Mutating an antibody Fv against Lmo1659

The surface this antibody Fv covers on the bacterial protein Lmo1659 is mostly loop. It centres on a stretch that presents an arginine and a tyrosine side by side, followed by leucine, proline and glutamate, and extends onto a few strand residues and an aromatic patch of phenylalanine and tryptophan. All the structures and binding effects described here were predicted by computation, and none was measured.

Target sequence: MITYYFNNKADDKGRHEVHERTCRYLPENKTEIGVFSSCQDAIRQAKLQHFQKEFDGCFWCSRSCHKG

Starting Fv: VH: EVQLVESGGGLVQPGGSLRLSCAASGFTFSSYHMNWVRQAPGKGLEWVGEIYKKSSFYTTHYAESVKGRFTISRDDSKNSLYLQMNSLKTEDTAVYYCARSPFTIVGGVIKILKDHPWGQGTTVTVSS VL: DIVMTQTPLSLSVTPGQPASISCKSSQSFLHKKALPLFNWVLQKPGQSPQRLIYEVSKRASGVPDRFSGSGSGTDFTLKISRVEAEDVGVYYCMQGVELDTFGQGTKLEIK

In silico complex, binder last:
């Protein structure tokens, strides 16, 4: 299990990228989601807490959740 | 002018320890991830490990060949990068380089930098 | 782990002639976020490594235009249109997608 964050700045498709704490490409301007065993669980929780936001997995640290 | 200067290399017995330093100048050290790379005599370049900037929690990663024996640390107030090497083996004999990460993250987006500065290297010899 | 395989490992070239070095990766770099993390490094005799090519095909500062890079997917190539004596050294491909890994190096010599 590891802490997940989302980038406060949305990407060009309006999605907020989700990263593990240890990601090489972790943004400075971020919000903590919580501790999870998968990016799927982190994104599910982020959607519940931030109904108006869309989320995407980071290509490097959350590849199975990455839509592009 | 970006400069990276390694120091602390020398001759050490197998099983010994050594601490390398890398002094950085000419850029905002605290804003970059940093790397150690080594080159054994007559061999190619081998990545040793990395340490992230403060906002990425100083996270470290290591090559499998050194994991558990080497520790990377940094002191942003001194613009310095360190490599603590324990339980040294003859195969750790190499020139050790520090390098600044060739990218940064601006507004949550990866920016590839034109320059990838390396130091001049410091030599570690592990021999009986 | 991503393995980078260079061919040839050694190259002897008459001055003024072209040279070509291949690098193949064990994993594809077709994704647009991964591709820019491919680059070439040159280590001249007695010197520290220096970046030669970044983002597959962009020349680093001070690199002559006789050097060009290309490729995608798993196959990447460095070309020197006319080799000069100052080009001697060891050329490494490098990827930064999954940790940092280097190819074995290609030693370029003048014959």
């Amino acid at each position: 299990m590891i802490t997940y964050y989302f980038n406060n700045k949305a990407d060009d498709k309006g999605r907020h990228e989700v990263h593990e704490r240890t990601c090489r490409y972790l943004p400075e301007n971020k919000t903590e989601i919580g501790v999870f065993s998968s990016c799927q669980d982190a994104i599910r929780q982020a959607k519940l807490q931030h109904f108006q936001k869309e989320f995407d997995g980071c290509f490097w640290c959350s590849r199975s959740c990455h839509k592009g | 002018e970006v400069q990276l200067v390694e120091s602390g290399g020398g001759l050490v017995q197998p099983g010994g320890s050594l601490r390398l330093s890398c002094a950085a100048s000419g850029f905002t050290f605290s804003s970059y991830h940093m790397n150690w790379v080594r080159q054994a005599p007559g061999k190619g370049l081998e990545w040793v490990g990395e340490i992230y900037k403060k906002s990425s929690f100083y996270t470290t990663h290591y090559a499998e060949s050194v994991k558990g024996r080497f520790t990377i640390s940094r002191d942003d107030s001194k613009n310095s990068l360190y490599l603590q090497m324990n339980s040294l083996k003859t195969e750790d004999t190499a020139v050790y380089y520090c390098a600044r990460s060739p990218f940064t993250i601006v507004g949550g987006v990866i920016k590839i930098l034109k320059d990838h500065p390396w130091g001049q290297g410091t030599t570690v010899t592990v021999s009986s | 782990d991503i393995v980078m395989t260079q061919t040839p490992l050694s190259l002897s070239v008459t001055p003024g002639q072209p040279a070509s070095i291949s690098c193949k990766s064990s994993q594809s770099f077709l994704h647009k976020k991964a591709l820019p993390l491919f680059n070439w490094v040159l280590q001249k005799p007695g010197q520290s490594p220096q970046r030669l090519i970044y983002e597959v095909s962009k020349r680093a500062s001070g690199v002559p235009d006789r050097f060009s890079g290309s490729g995608s997917g798993t196959d990447f190539t460095l070309k020197i249109s006319r080799v000069e004596a100052e080009d001697v050294g060891v050329y490494y491909c490098m990827q930064g997608v999954e940790l940092d890994t280097f190819g074995q190096g290609t030693k370029l010599e003048i014959k």

Numbering runs sequentially along each chain and follows no antibody scheme. Binder residues carry a VH or VL prefix, and residues without one belong to the target.

In the starting model, target R24 formed salt bridges with VH E50 and VL D100, while VH Y52 and VH F103 packed against it. CDR-H3 lay over Y25, CDR-H2 reached Y5, R21, L26 and K30, and CDR-L1 covered F59 and W60. Each step was made from the best design so far, called the reference, and compared with it.

Step 1. VH S55K + VH F57Y altered CDR-H2. The serine had rested against E28 and made a backbone hydrogen bond to K30, while the phenylalanine sat among Y5, R21, L26 and K30. The predicted effect was strongly unfavorable for binding, and the pair was dropped. The variant could not be placed reliably on the target, so its contacts are unknown. A lysine near K30 or an extra hydroxyl in a snug site could have been costly, but neither mutation was tested alone.

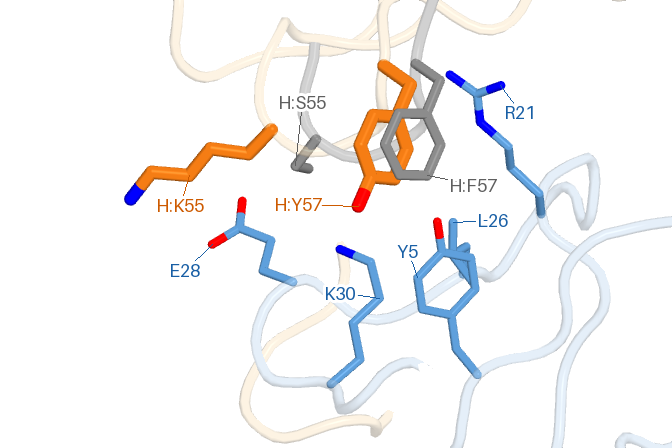
VH S55K + VH F57Y beside target Y5, R21, L26, E28 and K30, with old side chains in gray, new ones in orange and target residues in blue. Dashes in these pictures mark polar contacts in a single prediction; the discussion ignores those that don't recur across predictions.

Step 2. VL L99E replaced a CDR-L3 leucine that only grazed R24. According to the structural model, the mutation left binding essentially unaffected, and the reference stayed as it was. The glutamate made no lasting contact with the target. Putting another acid in the neighborhood of the arginine was apparently not enough to create a salt bridge.

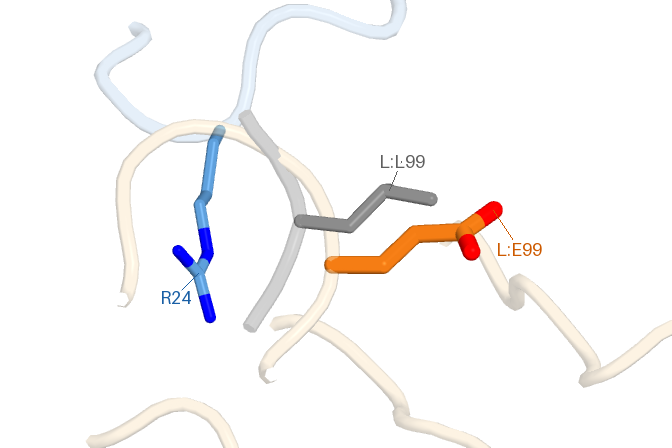
VL L99E with target R24.

Step 3. VH I105E put a glutamate in CDR-H3 where an isoleucine had leaned on Y25. The variant was predicted to bind far more tightly and became the reference. The glutamate lay against P27 and hydrogen bonded to the backbone of E28. This brought it near the negative charge of E28, and both VH I110 and VL K33 lost contact with W60. A carboxylate is a good partner for a backbone NH, and that bond, with the new packing, probably outweighed the costs.

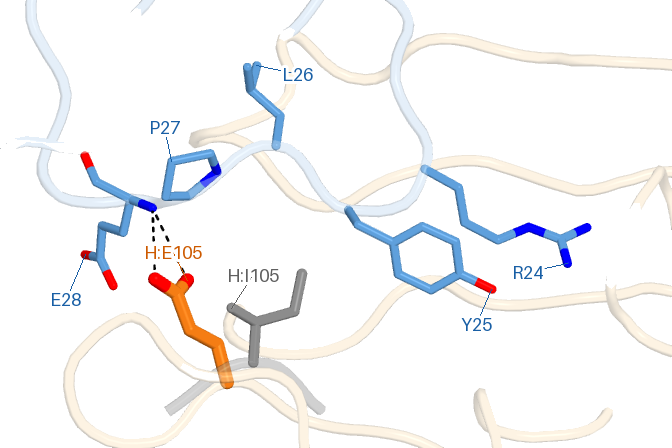
VH I105E alongside target R24, Y25, L26, P27 and E28.

Step 4. VH F103W enlarged the CDR-H3 ring that rested on R24 and Y25. The change hurt modelled binding badly and was not kept. The tryptophan touched the same two residues, so the contacts do not explain the loss. The larger ring may simply have fitted the space less well.

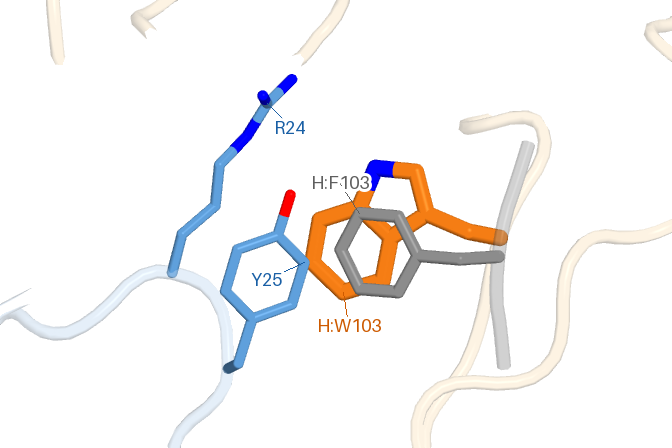
VH F103W next to target R24 and Y25.

Step 5. VH F103W + VL G96L combined the same ring swap, over R24 and Y25, with a mutation at a CDR-L3 glycine whose backbone hydrogen bonded to R24. In this variant, computed recognition of the target was far poorer than in the reference, and both mutations were discarded. The leucine kept the backbone bond, but the tryptophan now packed only against R24. VH H33 lost its bond to the R24 backbone, VL A34 left F59, and VH S55 traded its bond to K30 for one to E28. The added bulk may have shifted the interface, although the leucine's share is unclear because the tryptophan had already fared badly alone.

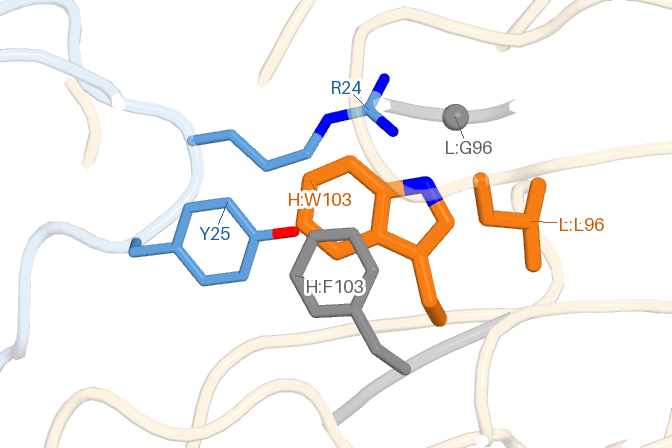
VH F103W + VL G96L around target R24 and Y25.

Step 6. VH E105T shortened the side chain that touched P27 and bonded to the E28 backbone. The computed effect on binding was highly unfavorable, so the glutamate stayed. No dependable bound arrangement emerged. Threonine is polar, but it presumably lacked the reach to stand in for glutamate.

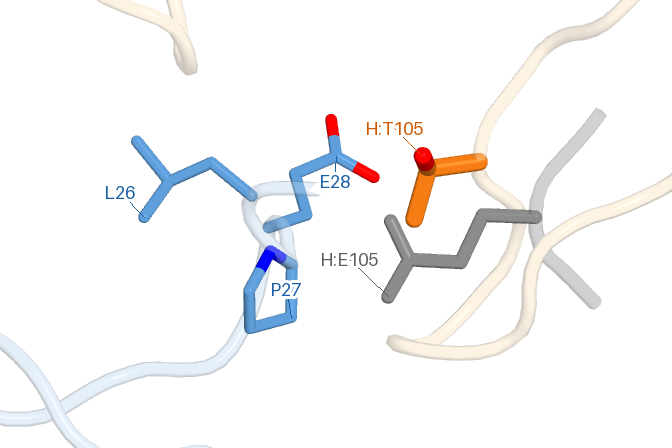
VH E105T near target L26, P27 and E28.

Step 7. VH E105I + VL H31G restored isoleucine in place of the glutamate at P27 and E28, and removed a CDR-L1 histidine that lay against F59. According to the model, the pair sharply decreased binding, and the reference was retained. The isoleucine returned to Y25, and VH I110 and VL K33 regained W60. The glycine made no stable contact, and a backbone hydrogen bond from VH G108 to N7 disappeared. Given step 3, losing the glutamate could account for much of the drop, which leaves the value of the histidine unresolved.

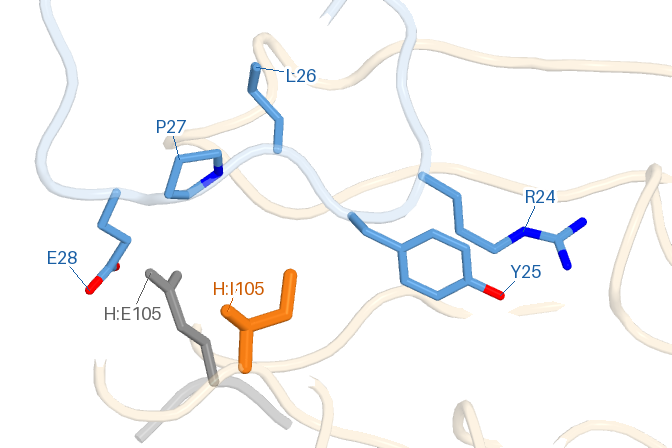
VH E105I with target R24, Y25, L26, P27 and E28.

Step 8. VH T59A trimmed a CDR-H2 threonine that sat against T22. The variant was expected to bind much more loosely than the reference and was set aside. Its position on the target was too uncertain for contacts to be read. The threonine may have mattered for its packing, for the shape of its own loop, or for both.

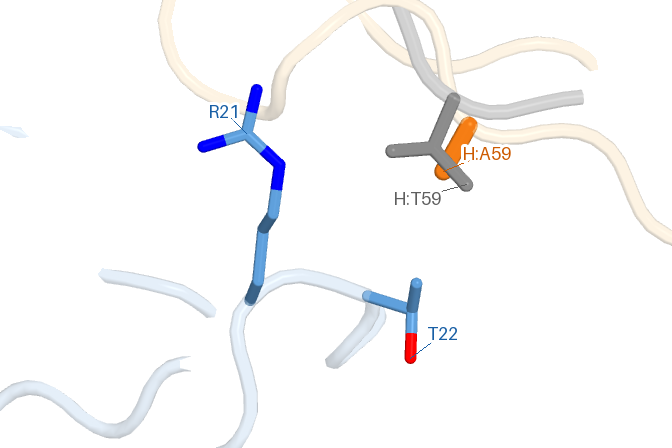
VH T59A beside target R21 and T22.

Step 9. VL D100T replaced the CDR-L3 aspartate that formed a salt bridge with R24. The change severely hurt predicted binding, and the aspartate was kept. The model gave no trustworthy placement for this variant. A neutral threonine cannot form an ion pair, so the result suggests that VH E50 alone was not enough to hold the arginine.

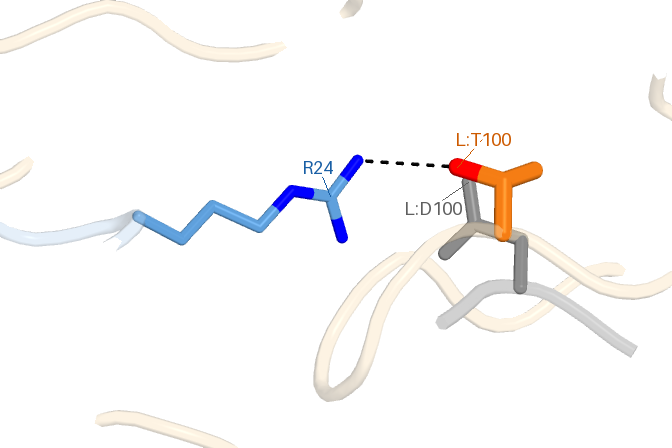
VL D100T with target R24.

Step 10. VH E105V put a small branched hydrophobe in place of the glutamate that met P27 and the E28 backbone. In this variant, modelled recognition was much poorer than in the reference, which stood. Like isoleucine, valine settled on Y25. VH I110 and VL K33 again touched W60, and VH G108 lost its bond to N7. Isoleucine, threonine and valine all branch close to the backbone and lack a carboxylate, so glutamate's advantage may have come from its reach, its hydrogen bonding or the loop shape it allowed.

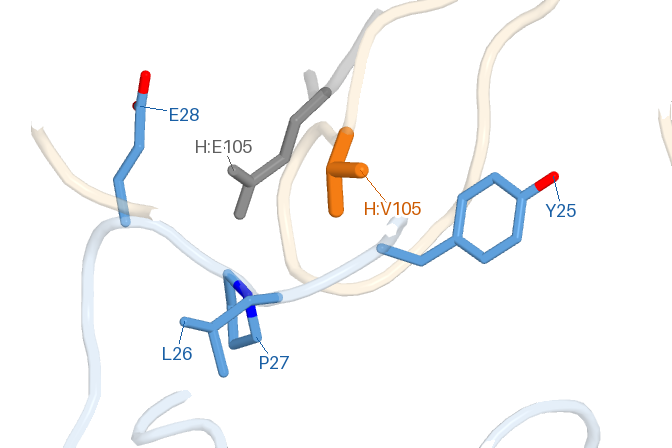
VH E105V alongside target Y25, L26, P27 and E28.

Step 11. VH F57L exchanged the ring lodged among Y5, R21, L26 and K30 for a smaller aliphatic side chain. The predicted effect was very unfavorable for binding, and the phenylalanine remained. The complex could not be modelled with confidence. Hydrophobicity alone seemed insufficient here, perhaps because it takes a broad, flat ring to span these residues.

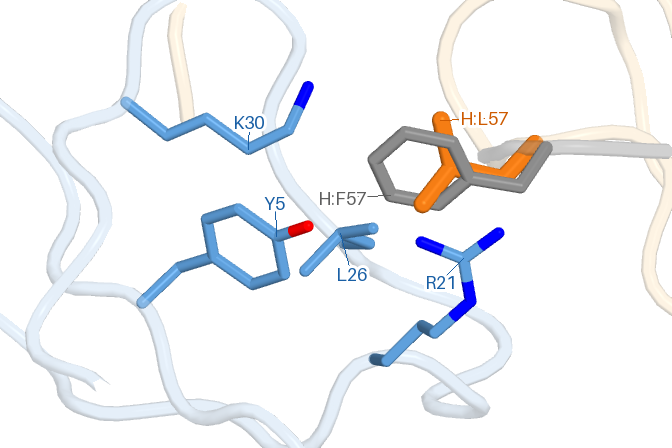
VH F57L among target Y5, R21, L26 and K30.

Step 12. VH S101T + VL L99T changed a CDR-H3 serine with no persistent target contact and the CDR-L3 leucine that brushed R24. According to the structural model, the pair increased binding, and it became the reference. VH T101 now touched R24 lightly, while VL T99 had no regular contact with the target. Such faint changes do not explain the gain. Better support for the loops around the arginine is possible, but neither mutation can be credited separately.

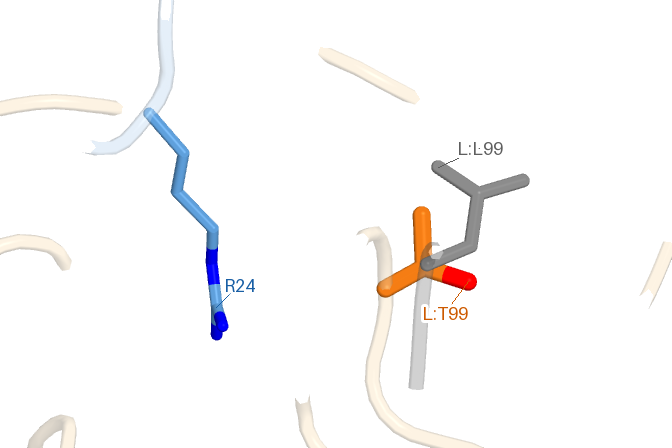
VL L99T near target R24.

Step 13. VH Y52L replaced a CDR-H2 tyrosine that lay against R24. Predicted binding was about on par with the reference, and the mutation was not carried forward. The leucine still packed against R24. VH H61 gained a bond to the T22 backbone and VL L37 met W60, while VH F103 came off R24 and VL V97 lost a backbone bond to Y25. These shifts may have cancelled out, and the aromatic ring appeared dispensable.

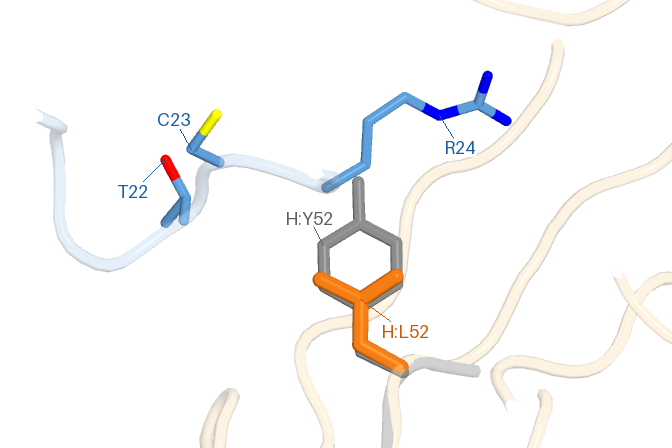
VH Y52L beside target T22, C23 and R24.

Step 14. VH N35S + VH Y52N changed a CDR-H1 asparagine at the fringe of R24 and the tyrosine packed against that arginine. The change greatly hurt computed binding and was rejected. VH S35 had no firm contact, and VH N52 only skimmed T22, C23 and R24. The shifts at VH H61, VH F103 and VL V97 matched those in step 13, so they were probably not the main cause. Lost packing against R24 is a likelier explanation, though VH N35S may have contributed.

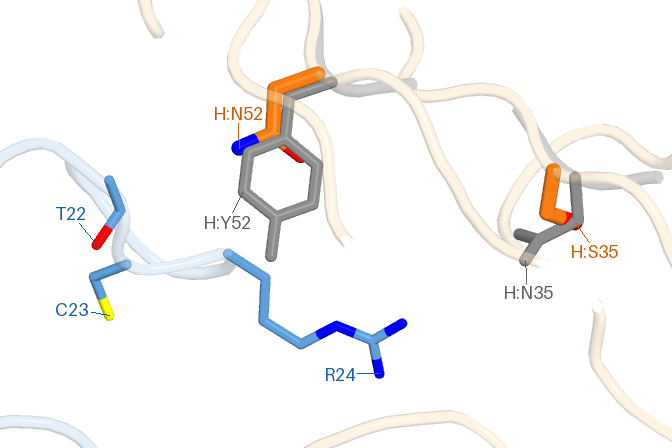
VH N35S + VH Y52N around target T22, C23 and R24.

Step 15. VL V97G removed the side chain of a CDR-L3 valine that touched W60 and hydrogen bonded through its backbone to Y25. In this variant, predicted recognition improved over the reference, and the mutation was kept. The glycine backbone bonded to both R24 and Y25, while VL G96 gave up its bond to R24. VL L37 and VL E98 came to rest on W60, and VL K32 moved near the like-charged K13. Glycine's flexibility plausibly let the loop fit the target more closely while other residues covered the tryptophan.

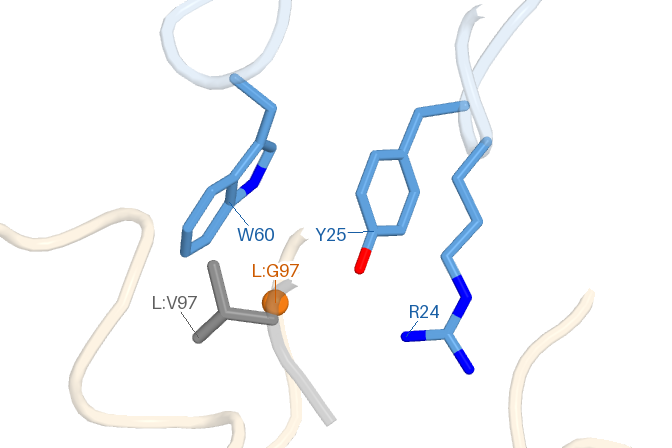
VL V97G with target R24, Y25 and W60.

The best design overall came from step 15 and carried VH S101T + VH I105E + VL V97G + VL L99T. It was predicted to bind far better than the starting Fv, and its interface was modelled with confidence.

Final Fv: VH: EVQLVESGGGLVQPGGSLRLSCAASGFTFSSYHMNWVRQAPGKGLEWVGEIYKKSSFYTTHYAESVKGRFTISRDDSKNSLYLQMNSLKTEDTAVYYCARTPFTEVGGVIKILKDHPWGQGTTVTVSS VL: DIVMTQTPLSLSVTPGQPASISCKSSQSFLHKKALPLFNWVLQKPGQSPQRLIYEVSKRASGVPDRFSGSGSGTDFTLKISRVEAEDVGVYYCMQGGETDTFGQGTKLEIK

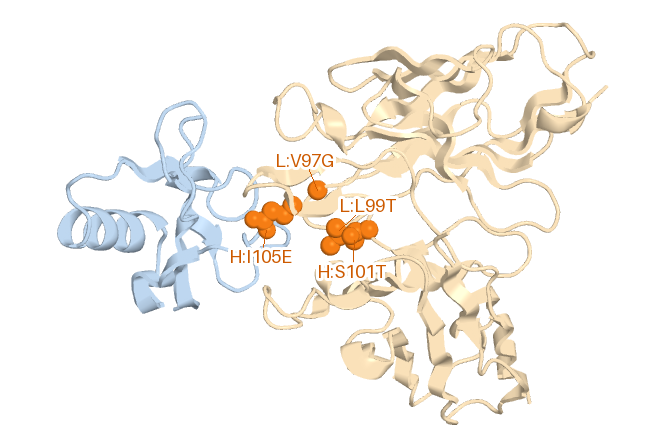
The whole final complex, with the target in pale blue, the binder in pale orange and the side chains that differ from the start as orange spheres.

For this target, the predictions favor a binder built around R24, with acids at VH 50 and VL 100, a phenylalanine at VH 103, and a sizeable packing residue such as tyrosine or leucine at VH 52. The case for VH E50 rests on its contact alone, since it was never mutated. Around that centre, they favor phenylalanine at VH 57 among Y5, R21, L26 and K30, threonine at VH 59 against T22, and glutamate at VH 105 to reach P27 and the E28 backbone. They also favor glycine at VL 97 for backbone bonds to R24 and Y25, and the threonine pair at VH 101 and VL 99, with the VL loops covering F59 and W60.

The predictions argue against neutralizing VL D100, shrinking VH F57 or VH T59, enlarging VH F103 to tryptophan, or placing a beta-branched residue at VH 105. The combinations VH S55K + VH F57Y and VH N35S + VH Y52N are also disfavored.